# An antibody Fv against a Bartonella ribbon-helix-helix protein

The target is a ribbon-helix-helix domain-containing protein from Bartonella.

Target sequence: MHENNPIDWKKAVPRKISVRIGGHTTSVSLEQPFLDILKAIARKKGQSLAFIITDFDSKRPQKASLSASLRVYALQYVLTQRL

Starting Fv, with VH and VL each numbered sequentially: VH: EVQLQESGPSLVKPSQTLSLTCSVTGDSIEVGRWSWIRKFPGNKLEYMGYIFSKYLIYYHPSLKSRISITRDTSKNQHYLQLSSVTTEDTATYYCANLAESYWGEGTLVTVSA VL: DIVLTQSPATLSVTPGDSVSLSCRASQSVSNWLHWYQQKSHESPRLLIKYVSQSVSGIPSRFSGSGSGTDFTLSINSVETEDFGMYFCQQSAGLNYTFGGGTKLEIK

Modelled complex:
């Protein structure tokens, strides 16, 4: 565990998020740190969080869970902003 | 057009806390490496740290006991606090986001008795 | 920390000359090496990212090469506006570091 940025265990609790697009309900379970990053990315792109979640759901292969895909996306975003 | 502007006192006494504000217009600070970088006399640059989000903050280990980087997303501002300063902290301080090629104009802070 | 050593410390040239600036890393930084220009009384400006990738708005006379620990910034046909400081920077480690700089000055 890195002493520079210790884990706040209260923030490792998943939260269920449900969204609707086109009459269909899509839900995910995400920890708040990932959710905050995804919300900020959506605002920066001028898109709703619901759109991003639904878009990932429609594009993911069956083996990739939606929640895991969104966590990986948030991680990749953080890593690709490294300059 | 994105602009970053540093503000704060230009003269700080030894043992005091140096406090600077970076005001950002034209882009949101909610994500990204919103950083503080300083240039010492003699042109040596030091990357001090960043705030990426509420939960992702990085400090250079040599500064970790003295540095705090915080933000106020409603004002679109991020802040540097450096405690217990000495004359060795005299530098030009920049706020930056290197991935986006954003740099502030820099502000000279002199630590002097 | 990863130390970046730039050479030469000062390079005196005549406009129109082509030059190369060196940056050597104390350990491999893979392709996480970037170049900046800083003119007097200005903020640094990103010239080249990830060793050799171009940056929008930067003249094509600037190019980068190298890998691992040895990197070069090349300026083909130096113009009077190019004089100033040049820094390399690495983002491979947790602690980003800058080189000590090369001053490009008129001969």
């Amino acid at each position: 565990m890195h002493e520079n940025n210790p884990i706040d265990w209260k923030k490792a609790v998943p939260r269920k998020i449900s969204v609707r697009i086109g009459g269909h309900t899509t839900s995910v379970s995400l920890e708040q740190p990932f959710l905050d990053i995804l919300k900020a990315i959506a605002r920066k792109k001028g898109q709703s969080l619901a759109f991003i979640i639904t878009d990932f759901d429609s594009k993911r292969p069956q083996k990739a869970s939606l929640s895991a895909s969104l966590r990986v996306y948030a991680l990749q975003y953080v890593l690709t902003q490294r300059l | 057009e994105v602009q970053l502007q540093e503000s704060g006192p230009s003269l700080v006494k030894p043992s005091q806390t140096l406090s600077l504000t970076c005001s950002v217009t034209g882009d949101s600070i909610e994500v990204g490496r919103w950083s503080w970088i300083r240039k010492f006399p003699g042109n040596k640059l030091e990357y001090m740290g960043y705030i990426f989000s509420k939960y992702l903050i990085y400090y250079h280990p040599s500064l970790k006991s003295r540095i705090s980087i915080t933000r106020d997303t409603s004002k679109n501002q991020h802040y540097l606090q450096l405690s217990s300063v000495t004359t060795e902290d005299t530098a030009t301080y920049y706020c930056a986001n290197l991935a986006e090629s954003y740099w502030g104009e820099g502000t000279l802070v002199t630590v002097s008795a | 920390d990863i130390v970046l050593t730039q050479s030469p410390a000062t390079l005196s040239v005549t406009p129109g000359d082509s030059v190369s600036l060196s940056c050597r890393a104390s350990q491999s930084v893979s392709n996480w090496l970037h170049w900046y220009q800083q003119k007097s009384h200005e903020s640094p400006r990103l010239l080249i990212k990830y060793v050799s990738q171009s940056v929008s708005g930067i003249p094509s006379r600037f190019s980068g090469s190298g890998s691992g620990t040895d990197f070069t910034l090349s300026i083909n046909s130096v113009e009077t506006e190019d004089f100033g400081m040049y820094f390399c920077q690495q983002s491979a480690g947790l602690n980003y570091t800058f080189g000590g700089g090369t001053k490009l000055e008129i001969k």

Every structure and binding outcome described here comes from computational prediction, and none has been measured.

## Around the target's C-terminal end

The first variant carries VH D27N+S28N+R33D+I57V. In CDR-H1 of the starting design, D27 forms a salt bridge with target K44, S28 grazes that lysine, and R33 hydrogen-bonds to the backbone of target V78 and Q81 while resting against R82. In CDR-H2, I57 just reaches target N5. The variant is predicted to bind worse, so the starting design remains the running best. No reliable pose emerges. Losing the salt bridge or reversing the charge at VH 33 could be responsible, but the effects cannot be separated.

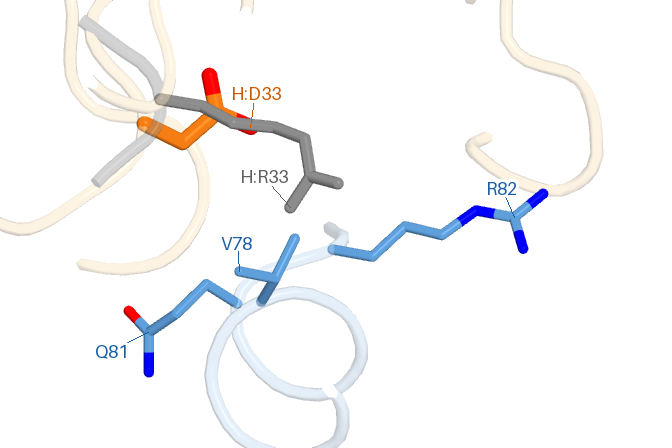
VH R33D, overlaid on the earlier design's pose beside target V78, Q81 and R82, with the old side chain gray, the new one orange and target residues blue. Each close-up shows one of several predicted models, with close polar atoms joined by dashes; the text goes by what most predictions agree on, which may be fewer bonds.

VL H34Y replaces a CDR-L1 histidine that lies against L83, the last residue of the target sequence. The mutation is predicted to be harmful and is dropped. The model cannot place this Fv with confidence; one possibility is that the larger ring crowds the space that receives the target leucine.

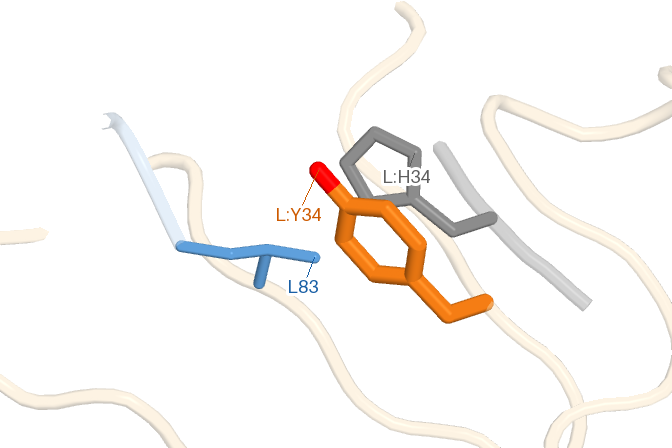
VL H34Y next to target L83.

## The VH loops and the target's helices

VH Y55D+A99V alters a CDR-H2 tyrosine that contacts target K11, Q32 and P33, and a CDR-H3 alanine that contacts target Q81. The pair is predicted to be harmless, but brings no gain and is not kept. VH D55 forms a salt bridge with target K11 while sitting near the like charge of D36, and VH V99 reaches target Q81, R82 and L83. VH K64 loses its hydrogen bond to the backbone of target N4. These gains and costs may roughly cancel.

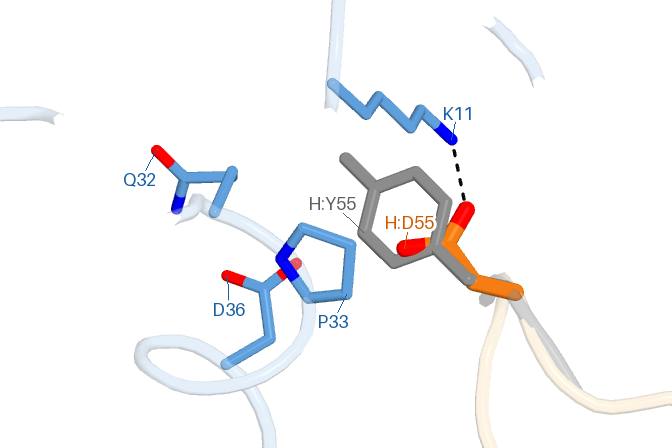
VH Y55D with target K11, Q32, P33 and D36.

VH V31P puts proline in place of a CDR-H1 valine that nestles against target I37, A40 and Y77. The result is inferior by the score, and its binding geometry is uncertain. Proline restricts the backbone and lacks an amide hydrogen, so it may distort the loop facing this hydrophobic patch.

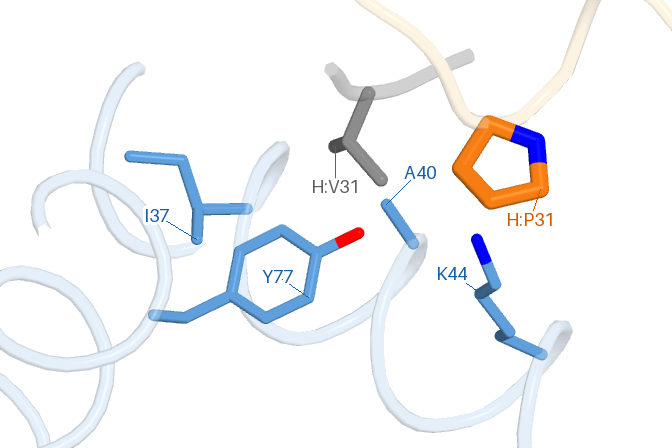
VH V31P near target I37, A40, K44 and Y77.

## Where VH and VL meet the target's tail

The next variant combines VH R33N+A99I with VL Y50E+Q89M. VH R33 bonds to the backbone of target V78 and Q81, and VH A99 touches Q81. VL Y50 and Q89 bond to the backbone of target R82 and L83, respectively, with the tyrosine also contacting L83. The combination is expected to reduce affinity and is set aside. It yields no dependable structure, though replacing so many partners of the target's tail plausibly disturbs its seating.

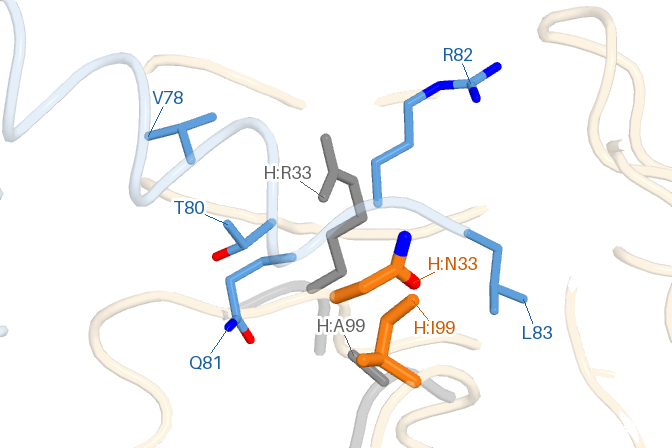
VH R33N+A99I around target V78, T80, Q81, R82 and L83.

Also built on the starting design is VH R33F+E100K with VL W32K+L94D. Besides the arginine that holds the backbone of target V78 and Q81, it replaces VH E100, which skims target K44 and Q81, VL W32, which leans on target R82, and VL L94, which has no stable contact. This variant is predicted to bind better and becomes the running best, with all four mutations carried forward.

VH F33 lies against target V78, Q81 and R82. VH A99 now contacts target R82 and L83, and VL S91 bonds to the L83 backbone, while VH V31, F52 and K64 give up some contact. VH K100 sits near the like charge of target K44, VL K32 has no steady partner, and VL D94 only brushes target R82. Aromatic packing is an attractive explanation, but no mutation is isolated here.

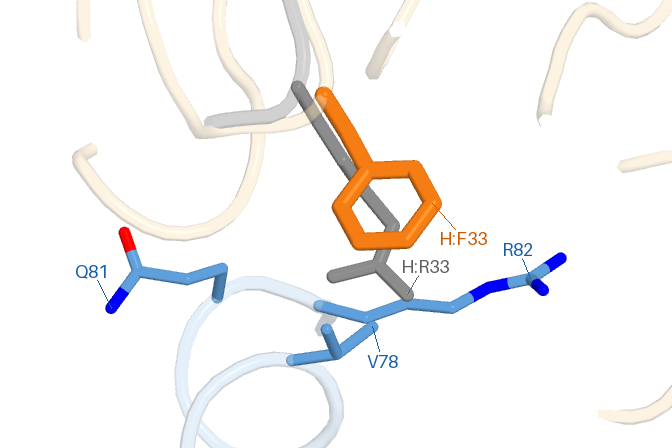
VH R33F with target V78, Q81 and R82.

VH G32R+F33E+L56W is then paired with VL Y96I. VH G32 and L56 lightly touch target Q81 and N5, respectively, VH F33 covers target V78, Q81 and R82, and VL Y96 in CDR-L3 both contacts and hydrogen-bonds to R82. The set is computed to be strongly unfavorable. VH E33 gains a salt bridge with target R82, VH W56 meets target V78, and VH R32 bonds to target Q81 but approaches positively charged K44. VL I96 loses hold of the target. The new bonds may fail to repay the lost ring packing and the cost of burying charges.

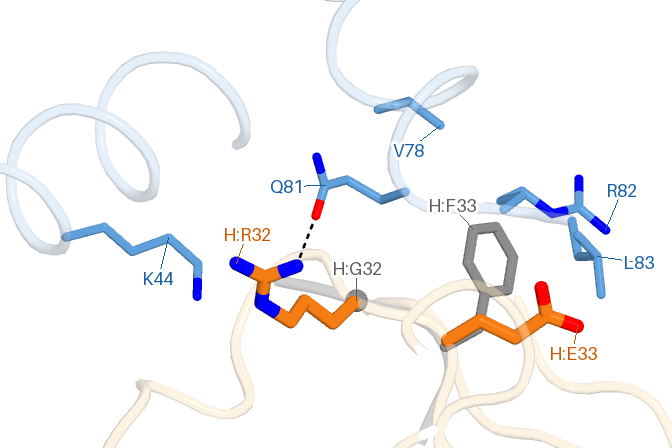
VH G32R+F33E among target K44, V78, Q81, R82 and L83.

VH A99I with VL H34I changes two neighbors of target L83, of which the alanine also touches target R82. This Fv is predicted to bind far worse and has no well-defined pose. Two branched side chains may leave too little room for the tail, although either mutation alone could be the cause.

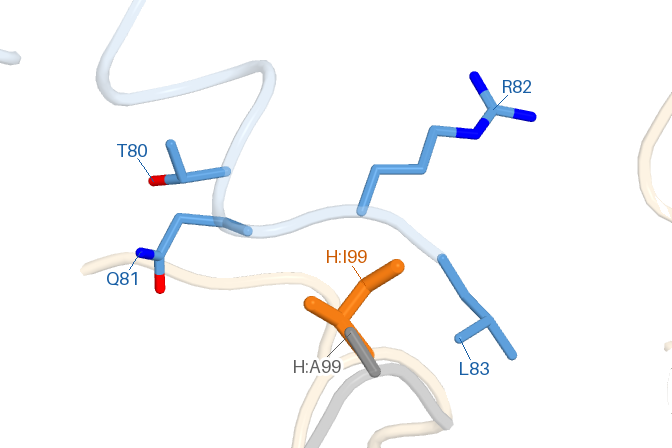
VH A99I, overlaid on the earlier design's pose, with target T80, Q81, R82 and L83.

## CDR-L3, CDR-H2 and their neighbors

In VH L98Y with VL Y96H, the original CDR-H3 leucine only grazes target L83, whereas the original VL tyrosine packs against target R82 and bonds to it. The pair is inferior to the running best by the score. VH Y98 makes fuller contact with target L83, and VL H96 keeps the hydrogen bond without the packing. Since CDR-H1 also gains contacts, the modelled interface does not clearly explain the decline.

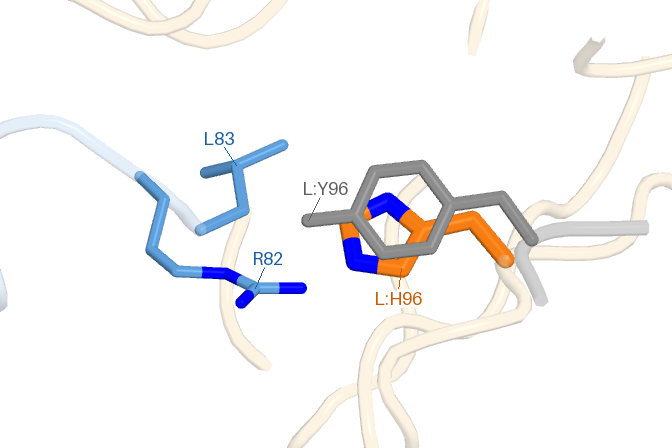
VL Y96H beside target R82 and L83.

VH I57V with VL Y96Q again replaces the tyrosine at target R82, along with an isoleucine whose backbone bonds to target N5. Predicted binding is about the same, and the running best stands. VH V57 retains the backbone bond, which needs no particular side chain. VL Q96 scarcely reaches target R82, but VL D94 forms a salt bridge with it, and framework residue VH K64 engages target E3 and N4. These contacts may compensate for the missing ring.

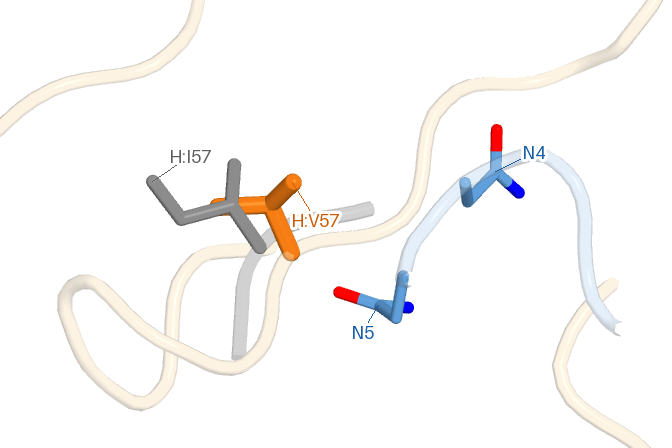
VH I57V alongside target N4 and N5.

Another variant joins VH V31G+Y55V+L56V to VL G93L. VH V31 contacts target Y77, and VH Y55 rests on target K11 and P33 while bonding to D36. VH L56 and VL G93 make marginal contact with target N5 and R82, respectively. Together the mutations are predicted to be harmful. VH G31 trades packing for a backbone bond to target Y77, VH V55 loses the D36 bond, and neither VH V56 nor VL L93 has a steady partner. The smaller VH side chains probably cover the target less well.

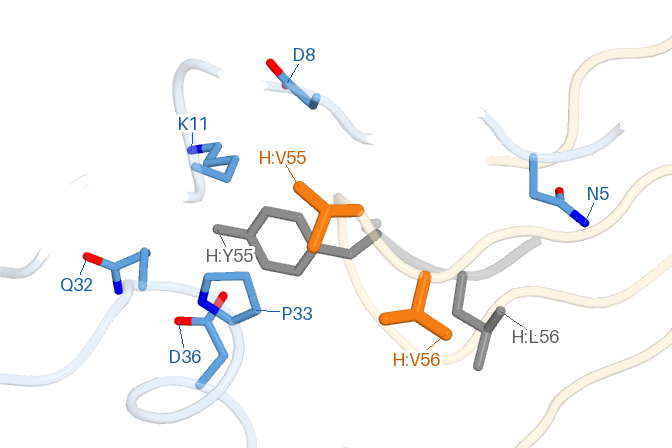
VH Y55V+L56V with target N5, D8, K11, Q32, P33 and D36.

## Along the VH face

VH V31R+L98K introduces positive charges where valine meets target Y77 and leucine brushes target L83. It is expected to reduce affinity sharply. No trustworthy pose is available, but long charged side chains seem poorly suited to these largely nonpolar partners, and target K44 and R82 could add repulsion.

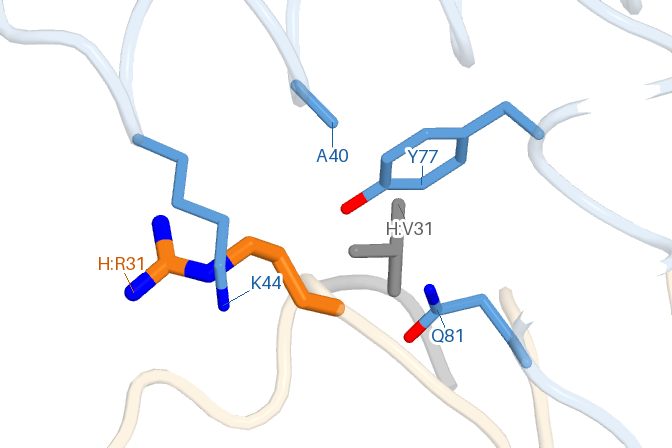
VH V31R, overlaid on the earlier design's pose, near target A40, K44, Y77 and Q81.

VH F33H changes only the ring that covers target V78, Q81 and R82. The mutation is computed to be unfavorable. Histidine touches the same residues and adds a hydrogen bond to the Q81 backbone, while VH I57 loses its bond to target N5. The site appears to value a nonpolar ring over an extra hydrogen bond, perhaps because histidine is costlier to remove from water.

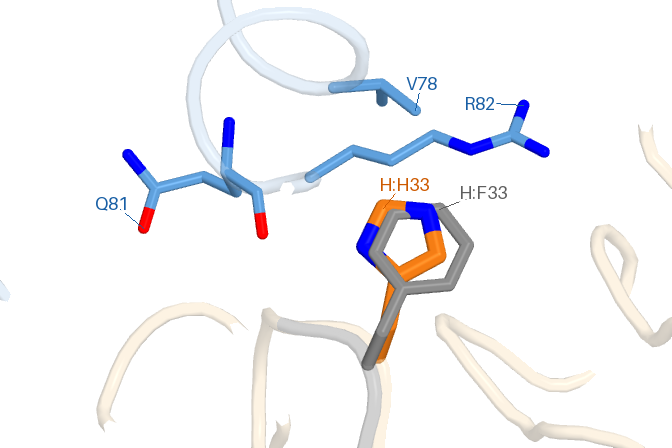
VH F33H against target V78, Q81 and R82.

VH Y55N with VL Y96W replaces two tyrosines, the first engaging target K11, P33 and D36 and the second target R82. The variant is predicted to bind worse. VH N55 holds only target K11, through packing and a backbone bond, and VL W96 contacts R82 without hydrogen bonding. Either loss could matter, though earlier variants show that both tyrosines can be replaced at no net cost in some combinations.

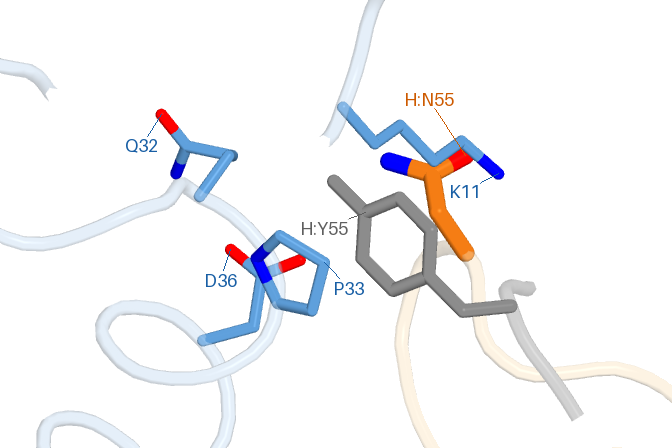
VH Y55N facing target K11, Q32, P33 and D36.

## CDR-H1 around target K44

VH G32H adds a side chain where glycine makes only glancing contact with target Q81. It is predicted to be helpful and enters the running best. VH H32 lies against target K44 and hydrogen-bonds to both K44 and Q81. VH S28 and V31 also engage K44, VH K100 is no longer close to it, and VL D94 forms a salt bridge with target R82. Histidine probably fills available space without the full positive charge of the arginine tried earlier.

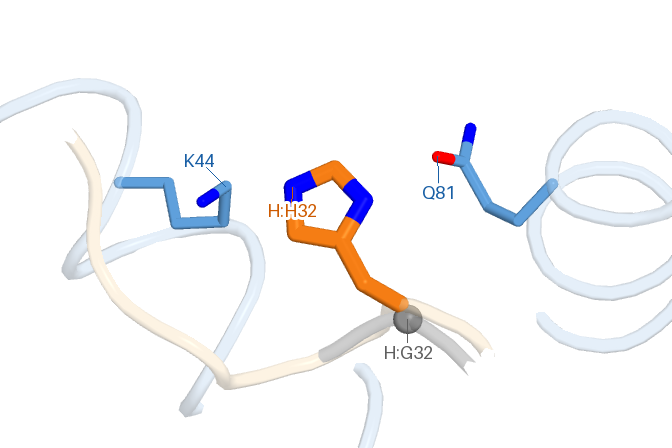
VH G32H with target K44 and Q81.

VH D27E lengthens the acidic side chain that pairs with target K44. Affinity is expected to stay about the same, so aspartate is retained. Glutamate makes the same salt bridge, suggesting that this position accommodates either length.

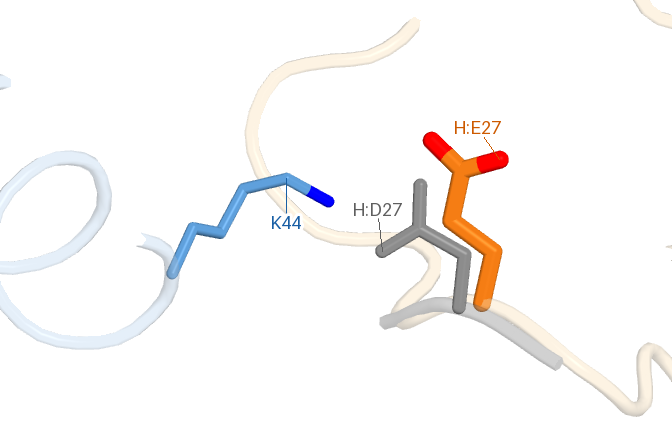
VH D27E next to target K44.

VH V31L with VL Q89M replaces a valine touching target K44 and Y77 and a CDR-L3 glutamine at the fringe of target L83. The variant is superior by the score, and both mutations are kept. VH L31 spans target A40, I41, K44 and Y77, whereas VL M89 still hardly meets L83. VL G93 gains a backbone bond to target R82, while VH S28 and H32 lose their hydrogen bonds to the target. Better filling of the hydrophobic patch by leucine is a plausible reason, but neither mutation is tested alone.

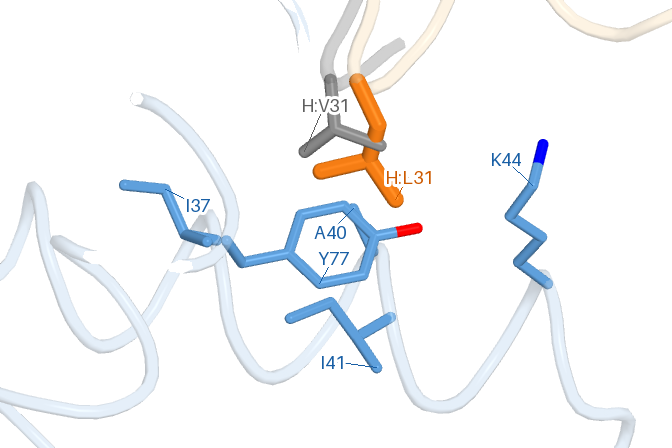
VH V31L among target I37, A40, I41, K44 and Y77.

## The interface as a whole

The best design overall carries VH V31L+G32H+R33F+E100K and VL W32K+Q89M+L94D. It is predicted to bind far better than the starting Fv, and its interface is modelled with confidence.

Final Fv: VH: EVQLQESGPSLVKPSQTLSLTCSVTGDSIELHFWSWIRKFPGNKLEYMGYIFSKYLIYYHPSLKSRISITRDTSKNQHYLQLSSVTTEDTATYYCANLAKSYWGEGTLVTVSA VL: DIVLTQSPATLSVTPGDSVSLSCRASQSVSNKLHWYQQKSHESPRLLIKYVSQSVSGIPSRFSGSGSGTDFTLSINSVETEDFGMYFCMQSAGDNYTFGGGTKLEIK

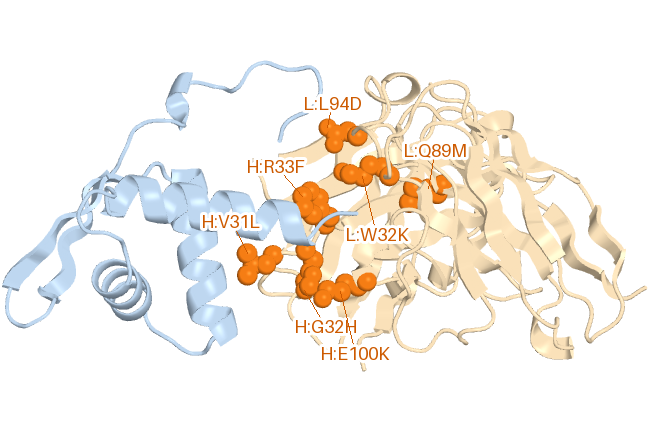
The final complex, with the target pale blue, the binder pale orange and the side chains that differ from the start as orange spheres.

The predictions favor a binder that covers the target's helices with nonpolar CDR-H1 side chains. This means an aliphatic residue such as leucine at VH 31, against target A40, I41 and Y77, and phenylalanine at VH 33, against target V78, Q81 and R82. Between them, histidine is preferred to glycine at VH 32, although its hydrogen bonds do not persist in the final model. At the edges, either acid at VH 27 pairs with target K44, VH E30 pairs with target R43, and the rings of VH F52 and Y55 extend the covered surface.

At the target's tail, the favored arrangement surrounds L83 with a small residue at VH 99 and with VL H34 and Y50, while VL S91 bonds to its backbone. Target R82 receives an acid at VL 94 and hydrogen bonds from VL G93 and Y96.

Single mutations argue against proline at VH 31, histidine in place of phenylalanine at VH 33, and tyrosine at VL 34. Less directly, combined mutations disfavor glycine at VH 31, positive charges at VH 31 and 98, acids at VH 33 and isoleucine at VH 99. Overall, the predictions favor well-fitted nonpolar packing bordered by complementary charges, and they do not reliably reward an added hydrogen bond or salt bridge.